Designing a nanobody against the glutathione S-transferase GstB

The starting design was a nanobody that lay across a helix, a loop and a strand of GstB, a protein from Gammaproteobacteria. All structures and outcomes here were predicted by computer, and none was tested in the laboratory. Residues are numbered sequentially along each chain, not by an antibody scheme.

Target sequence, possibly one domain of the protein: MKLYTIVGSPNSRKVLAVIDHIGLDVEVEYLDLAAGDTQQPGYMALNPNAMVPTLVDGDLTLWESNAIIQYIADKAGADELYPKDLAQRADIARWQCW

Starting nanobody: QVQLQESGGGLVQAGGSLRLSCTTSGLGSNGENMSWFRQAPGEEREFVGAIFIRLGKADYADSVKGRFTISRDNAKNTFYLQMNSLKTEDTAVYYCAALLRDPDNPYLQRRYWGQGTQVTVSS

In silico complex, binder last:
Amino acid sequence: MKLYTIVGSPNSRKVLAVIDHIGLDVEVEYLDLAAGDTQQPGYMALNPNAMVPTLVDGDLTLWESNAIIQYIADKAGADELYPKDLAQRADIARWQCW
Amino acid sequence: QVQLQESGGGLVQAGGSLRLSCTTSGLGSNGENMSWFRQAPGEEREFVGAIFIRLGKADYADSVKGRFTISRDNAKNTFYLQMNSLKTEDTAVYYCAALLRDPDNPYLQRRYWGQGTQVTVSS
Repeated sequence: MKLYTIVGSPNSRKVLAVIDHIGLDVEVEYLDLAAGDTQQPGYMALNPNAMVPTLVDGDLTLWESNAIIQYIADKAGADELYPKDLAQRADIARWQCW
Repeated sequence: QVQLQESGGGLVQAGGSLRLSCTTSGLGSNGENMSWFRQAPGEEREFVGAIFIRLGKADYADSVKGRFTISRDNAKNTFYLQMNSLKTEDTAVYYCAALLRDPDNPYLQRRYWGQGTQVTVSS
């Protein structure tokens, strides 16, 4: 699982905070927006909307920070990494509203 | 059911040309792009180029620009990689891939891969 982000993105910070809270092992790659990294054809083939943050999980690509947060929370629950804790899931929802 | 099958790989001398085909089924109207990747032994899979379906435009990695061309034939559900001026460093297994939108989630996309076809460029 790999997260593409840029330094100082508030939306990326939300995702990173949830990853850290859950304890998920995610490779993070920082792109350089000023150098045009999101406009390179390899990145455009990955995410045609040229957006950050973008999450890649195997063959899946997800963009938009709240969609990413929901995906990683649901994946952690589905993999039973964390017992079904209503308080923990409420904390994740609070992060999405942040 | 989405399926991709590459063909047209083989042995070719440096300076030569080869055309790869990717026959597709099950893409429907959800295709974002069709792309080619390659992987040499012991290396990570490397982006080669893509055709962006809505724009009808192709773009390429710097290492192949001017030598490789992507095109497609919608009537045959096939897209092509024309490789010219081949070099020994182009030797790899070539994979076609399709990126499809999820019909129910606008932020979710899935990439589908072919099985790969070997290209060997000899000096």

The binder's N33, F47, F52 and D59 covered the target helix around P41, M44 and A45, while its E32 and L99 met P48 in the following loop. CDR3 ran alongside the target strand, with binder residues Y107, Q109 and R111 forming backbone hydrogen bonds to the target's W63, T61 and D59, respectively. Nearby, the binder's L108 lay against target L60 and L62, and its W113 hydrogen-bonded to target D59. Note that both chains had a D59.

Each round made one replacement in the binder and compared the result with the template, the best design up to that point.

Round 1. The predicted binding call for D59→W, in CDR2, was a loss. The binder's aspartate had rested against P41 in the target helix, and with tryptophan the binder could not be placed reliably. Aromatic rings often stack well on proline, but this one may have been too large for the space.

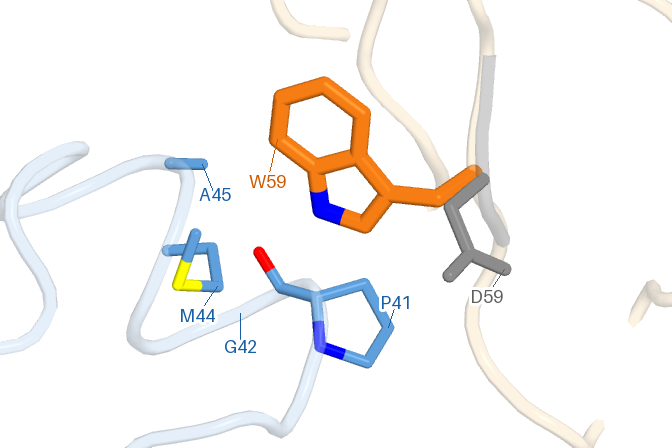
Binder D59→W laid onto the earlier design's pose near target P41, G42, M44 and A45, with the old side chain gray, the new one orange and target residues blue. Throughout, dashed lines are the polar contacts of just the one model drawn; only those that persist from model to model count as bonds in the text.

Round 2. The R110→S variant was set against the template, and its predicted binding was inferior. This CDR3 arginine had lain against the target's D59 and L60, at the start of the strand. The variant had no dependable pose, perhaps because serine was too short to cover that surface.

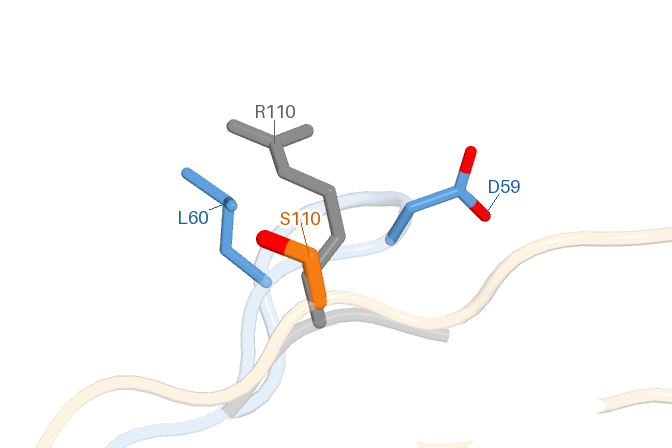
Binder R110→S beside target D59 and L60.

Round 3. In CDR1, N33→M decreased the binder's computed affinity. Asparagine had touched the target's A45 and hydrogen-bonded to its backbone. With methionine, the position of the binder became uncertain. A long, flexible side chain may have fitted poorly so close to the helix.

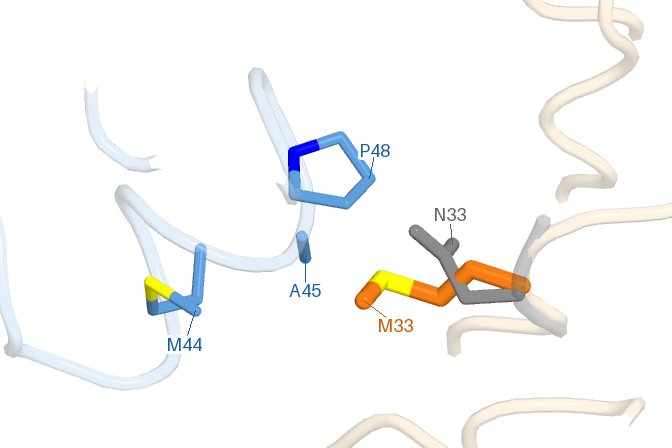
Binder N33→M laid onto the earlier design's pose, near target M44, A45 and P48.

Round 4. The modelled verdict on N33→V was that binding improved. Valine gave up the hydrogen bond to target A45 but still touched that residue and also reached P48. Elsewhere, the binder's R110 lost contact with target D59. Taken with the methionine result, this suggested that a compact nonpolar group suited the alanine and proline surface, and that the hydrogen bond was dispensable. The V33 design became the template.

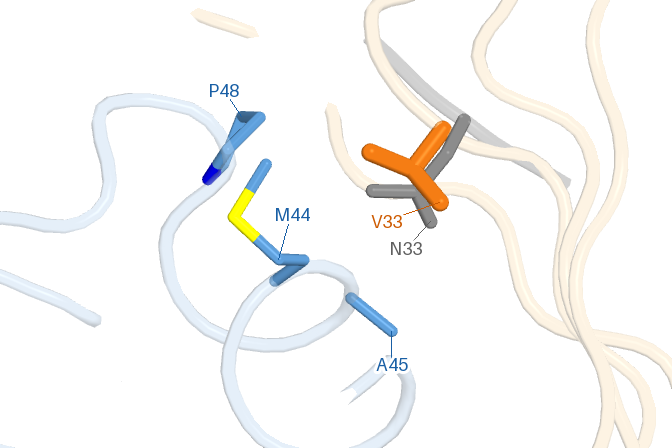
Binder N33→V with target M44, A45 and P48.

Round 5. Consider R110→I, which was predicted to worsen binding greatly. In the template, the arginine leaned on the target's L60, seemingly a natural partner for isoleucine, yet no trustworthy complex emerged. Since serine had also fared poorly, the position may have called for a larger side chain with some polar character.

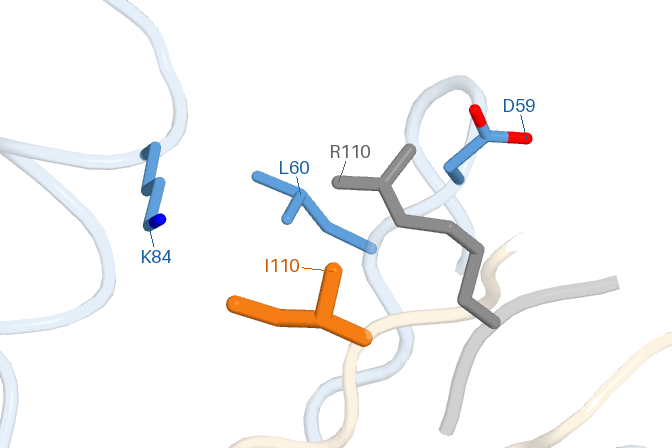
Binder R110→I near target D59, L60 and K84.

Round 6. For R111→L, in CDR3, the computed call was a large loss. Arginine had linked two parts of the target, hydrogen-bonding to the backbone of A45 and pairing its own backbone with that of D59. The leucine variant found no settled position. Leucine has no side-chain donor, so losing the link to the helix was a plausible cause.

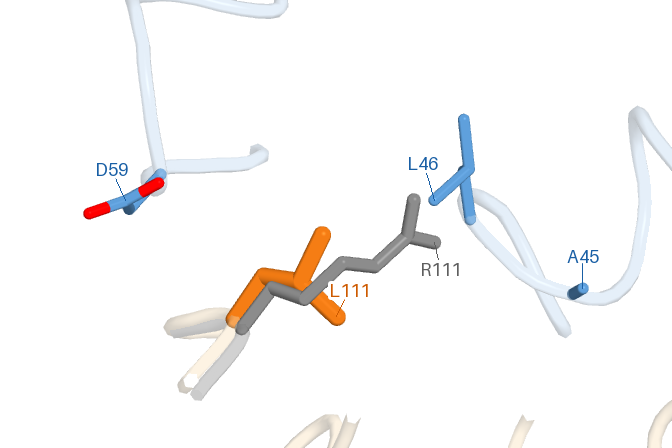
Binder R111→L near target A45, L46 and D59.

Round 7. Set against the template, the Y107→H variant proved far inferior in predicted binding. This CDR3 tyrosine had made a backbone hydrogen bond with the target's W63 and lain against W63, E64 and A67. With histidine, the pose was unresolved. Its smaller, more polar ring probably covered that patch less well.

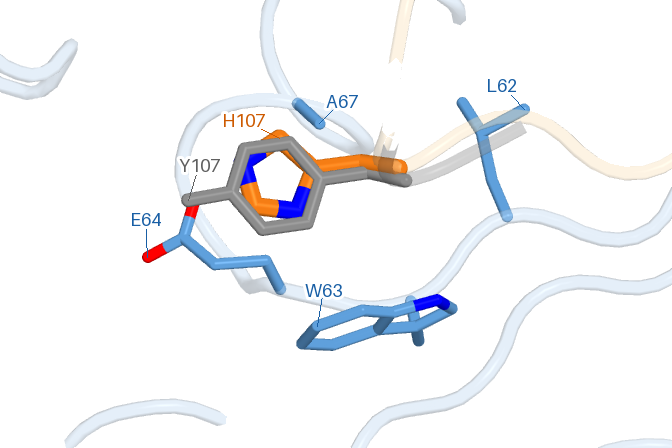
Binder Y107→H among target L62, W63, E64 and A67.

Round 8. Within the binder, D59→Y sharply decreased the expected affinity. Aspartate's contact with the target's P41 gave way to a complex that could not be modelled with confidence. Both tryptophan and tyrosine had now lost ground here, which pointed to limited room or to a role for the negative charge.

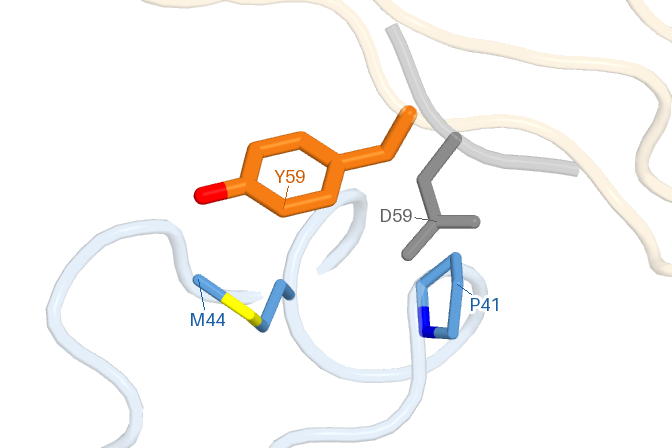
Binder D59→Y near target P41 and M44.

Round 9. The verdict on S35→K, in CDR1, was that predicted binding worsened greatly. Serine had only grazed the target's A45, and the lysine variant had no reliable placement. A light contact need not mean spare room: lysine may have forced a long, charged group against a largely nonpolar part of the helix.

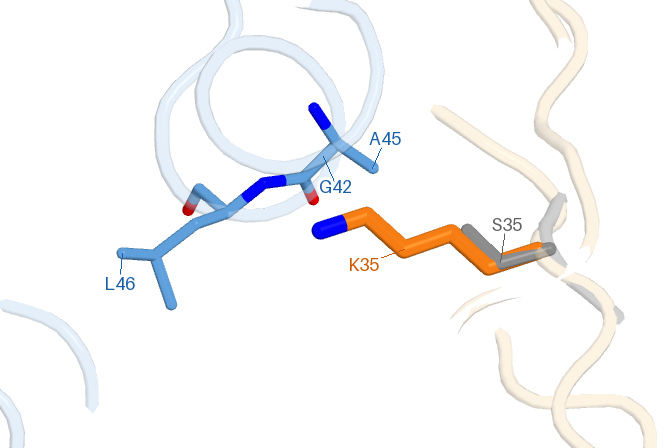
Binder S35→K laid onto the earlier design's pose, near target G42, A45 and L46.

Round 10. Consider Y107→S, which made modelled binding much weaker. Serine removed the whole ring that had covered the target's W63, E64 and A67, and no convincing pose remained. Serine, like histidine, could in principle still make the backbone hydrogen bond, so the side chain's nonpolar bulk appeared to matter.

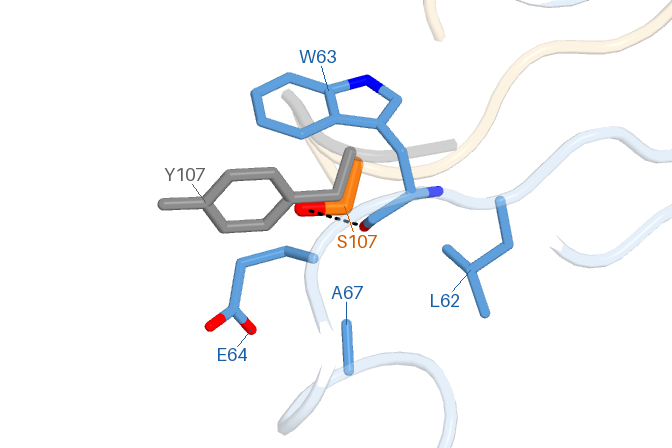
Binder Y107→S among target L62, W63, E64 and A67.

Round 11. The predicted call for G56→R, in CDR2, was a gain. Neither glycine nor arginine touched the target consistently. Elsewhere, the binder's F52 gained contact with target P41, and its E32 lost contact with target P48. The replacement may have adjusted the loop, but the contacts did not establish why it helped. R56 joined V33 in the template.

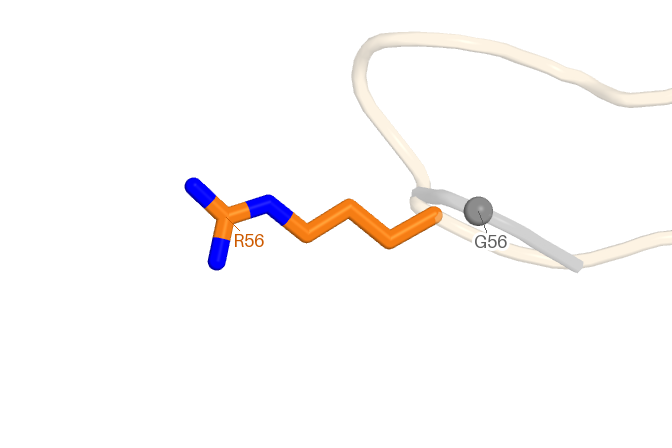
Binder G56→R, with no target residue close enough to be drawn.

Round 12. The R110→H variant was about indistinguishable from the template in computed binding. Histidine kept arginine's contact with the target's L60 and added one with K84, while the binder's N105 gained a hydrogen bond to the backbone of target A87. These additions brought no clear advantage, and arginine stayed. Still, histidine was tolerated where serine and isoleucine were not, consistent with a preference for a sizeable polar side chain with a flat end.

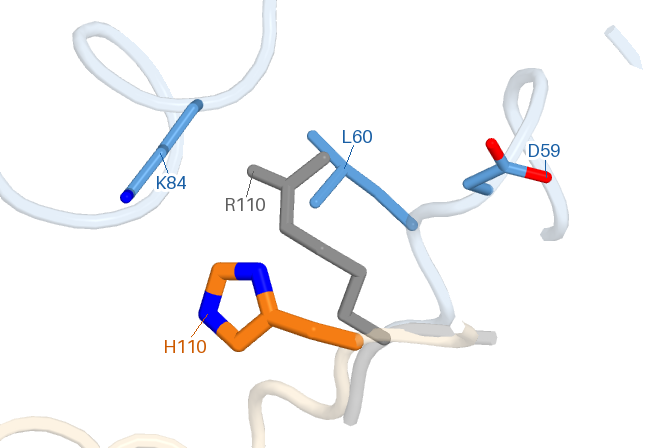
Binder R110→H with target D59, L60 and K84.

Round 13. In CDR2, F52→P greatly decreased the predicted affinity. Phenylalanine had covered the target's P41 and M44, and without it the binder's placement was in doubt. Proline both removed a broad nonpolar surface and constrained the backbone, and either effect could have been responsible.

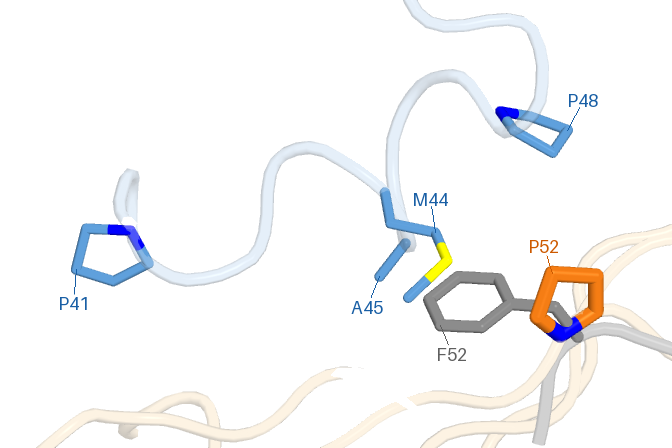
Binder F52→P near target P41, M44, A45 and P48.

Round 14. The modelled verdict on L55→Y, also in CDR2, was that binding held about steady. Leucine had only brushed the target's M44 and P48, whereas tyrosine rested against M44 and hydrogen-bonded to the backbone of P48. Such contacts at the rim may have been worth little more than the contacts with water they displaced. Leucine was retained.

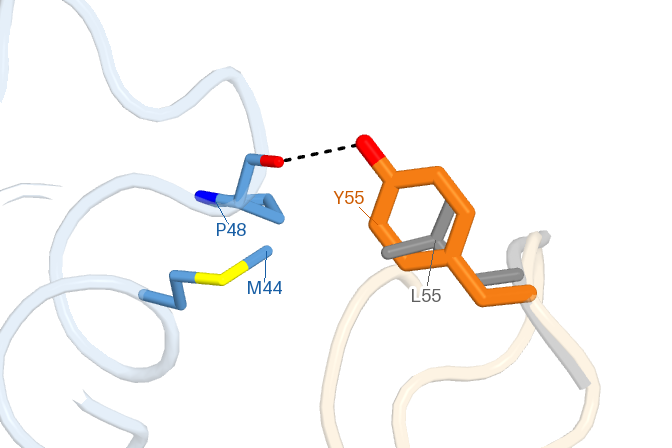
Binder L55→Y beside target M44 and P48.

Round 15. Consider Y107→M, which was expected to worsen binding. Methionine preserved the backbone hydrogen bond to the target's W63 and the contacts with W63 and E64, but did not reach A67. The penalty was milder than with histidine or serine, suggesting that a long nonpolar side chain could do part of the tyrosine's work.

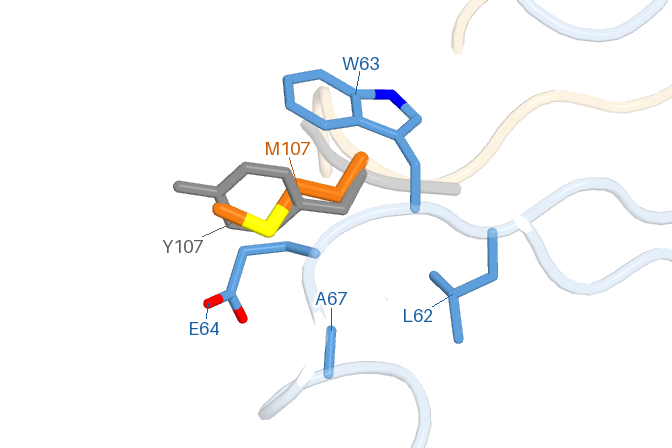
Binder Y107→M among target L62, W63, E64 and A67.

Round 16. For Q109→F, in CDR3, the computed binding call was a gain. Glutamine had contributed just a backbone hydrogen bond to the target's T61. Phenylalanine kept that bond and settled against target N47, P48, T61 and W63. The ring apparently filled underused space between loop and strand, where proline and tryptophan offered good partners for an aromatic group. F109 entered the template alongside V33 and R56.

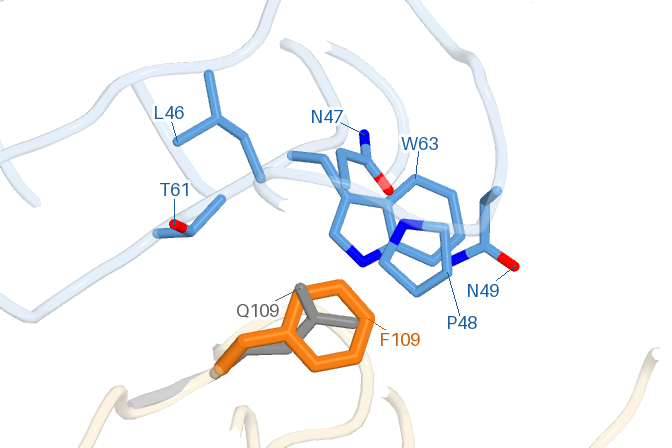
Binder Q109→F with target N47, P48, T61 and W63.

Round 17. The D102→S variant was set against the new template, and its predicted binding was much the same. This CDR3 position had no lasting contact with the target as either aspartate or serine, which probably explained why removing the charge mattered so little. Aspartate stayed.

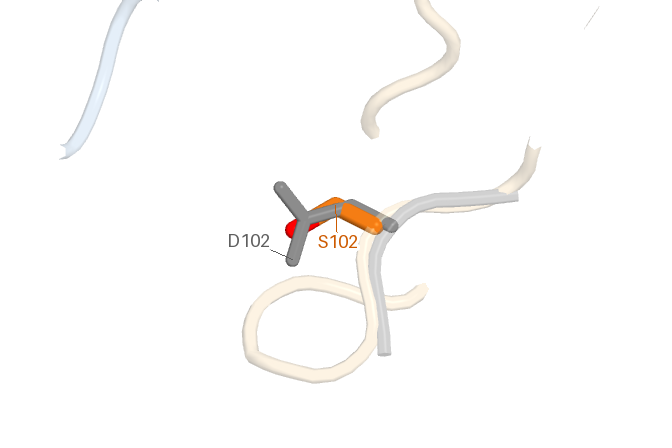
Binder D102→S, with no target residue near enough to be shown.

Round 18. On the template carrying F109, L55→Y did not appreciably alter the computed affinity. Here leucine skimmed the target's M44, while tyrosine skimmed P48 and lacked the hydrogen bond seen in round 14. Its contacts thus varied with the background without moving the outcome, as would be expected of a peripheral position. Leucine again remained.

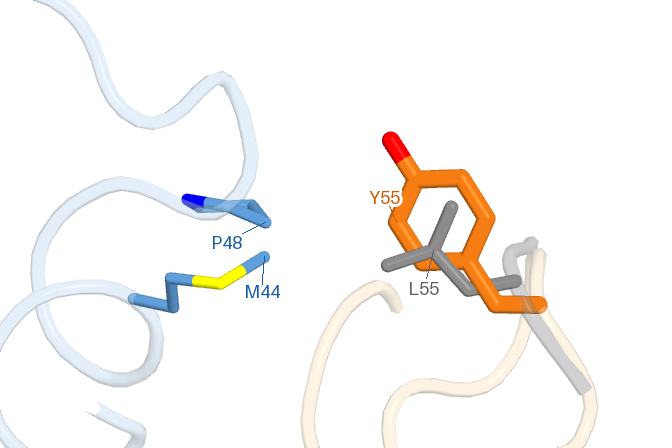
Binder L55→Y near target M44 and P48.

Round 19. The verdict on F109→K was that predicted binding worsened. Lysine kept the backbone bond to the target's T61, touched P48 and formed a hydrogen bond to N49, and the binder's E32 regained contact with target P48. However, the ring's close fit against target N47, T61 and W63 was gone. Together with the glutamine comparison, this suggested that filling the site mattered more than offering it a polar group. Phenylalanine was kept.

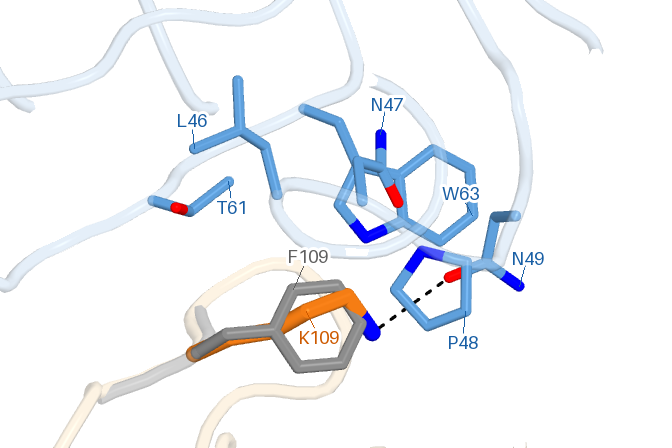
Binder F109→K with target N47, P48, N49, T61 and W63.

The best design overall was the template from round 16, carrying N33→V, G56→R and Q109→F. Its predicted binding was far better than that of the starting design, although its interface was modelled with only moderate confidence.

Final nanobody: QVQLQESGGGLVQAGGSLRLSCTTSGLGSNGEVMSWFRQAPGEEREFVGAIFIRLRKADYADSVKGRFTISRDNAKNTFYLQMNSLKTEDTAVYYCAALLRDPDNPYLFRRYWGQGTQVTVSS

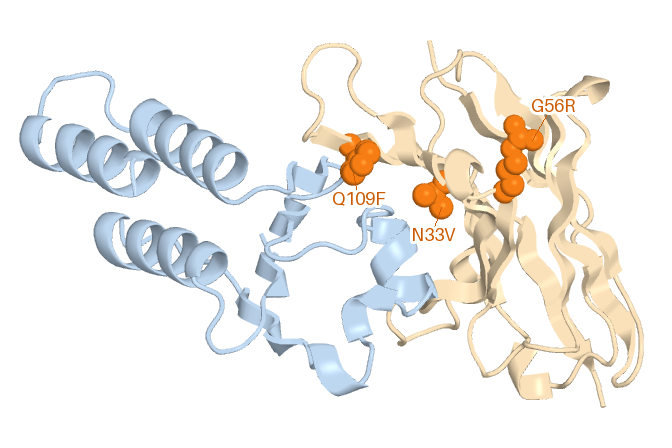
The whole final complex, with the target pale blue, the binder pale orange and the side chains that differ from the start as orange spheres.

Along the target strand, the predictions favored a CDR3 that paired its backbone with target D59, T61 and W63 and supplied substantial side chains. The binder did best with tyrosine at 107, covering target W63, E64 and A67, and phenylalanine at 109, between target P48 and W63. Arginine at binder position 111 reached the helix backbone, and either arginine or histidine served at 110, beside target L60. The binder's F47, L99, L108 and W113 also lined the interface but were never varied.

On the target's helix and loop, the predictions favored a close, mostly nonpolar fit, with the binder's compact V33 against A45 and P48 and its aromatic F52 over P41 and M44. Arginine was preferred to glycine at binder position 56 for reasons that remained unclear, while the replacements tried at 55 and 102 made little difference.

The predictions argued against large aromatics at binder position 59, long side chains such as methionine at 33 or lysine at 35, proline at 52, serine or isoleucine at 110, and leucine at 111. They also disfavored trading the rings at 107 and 109 for smaller or more flexible groups, even when a new hydrogen bond came with the exchange.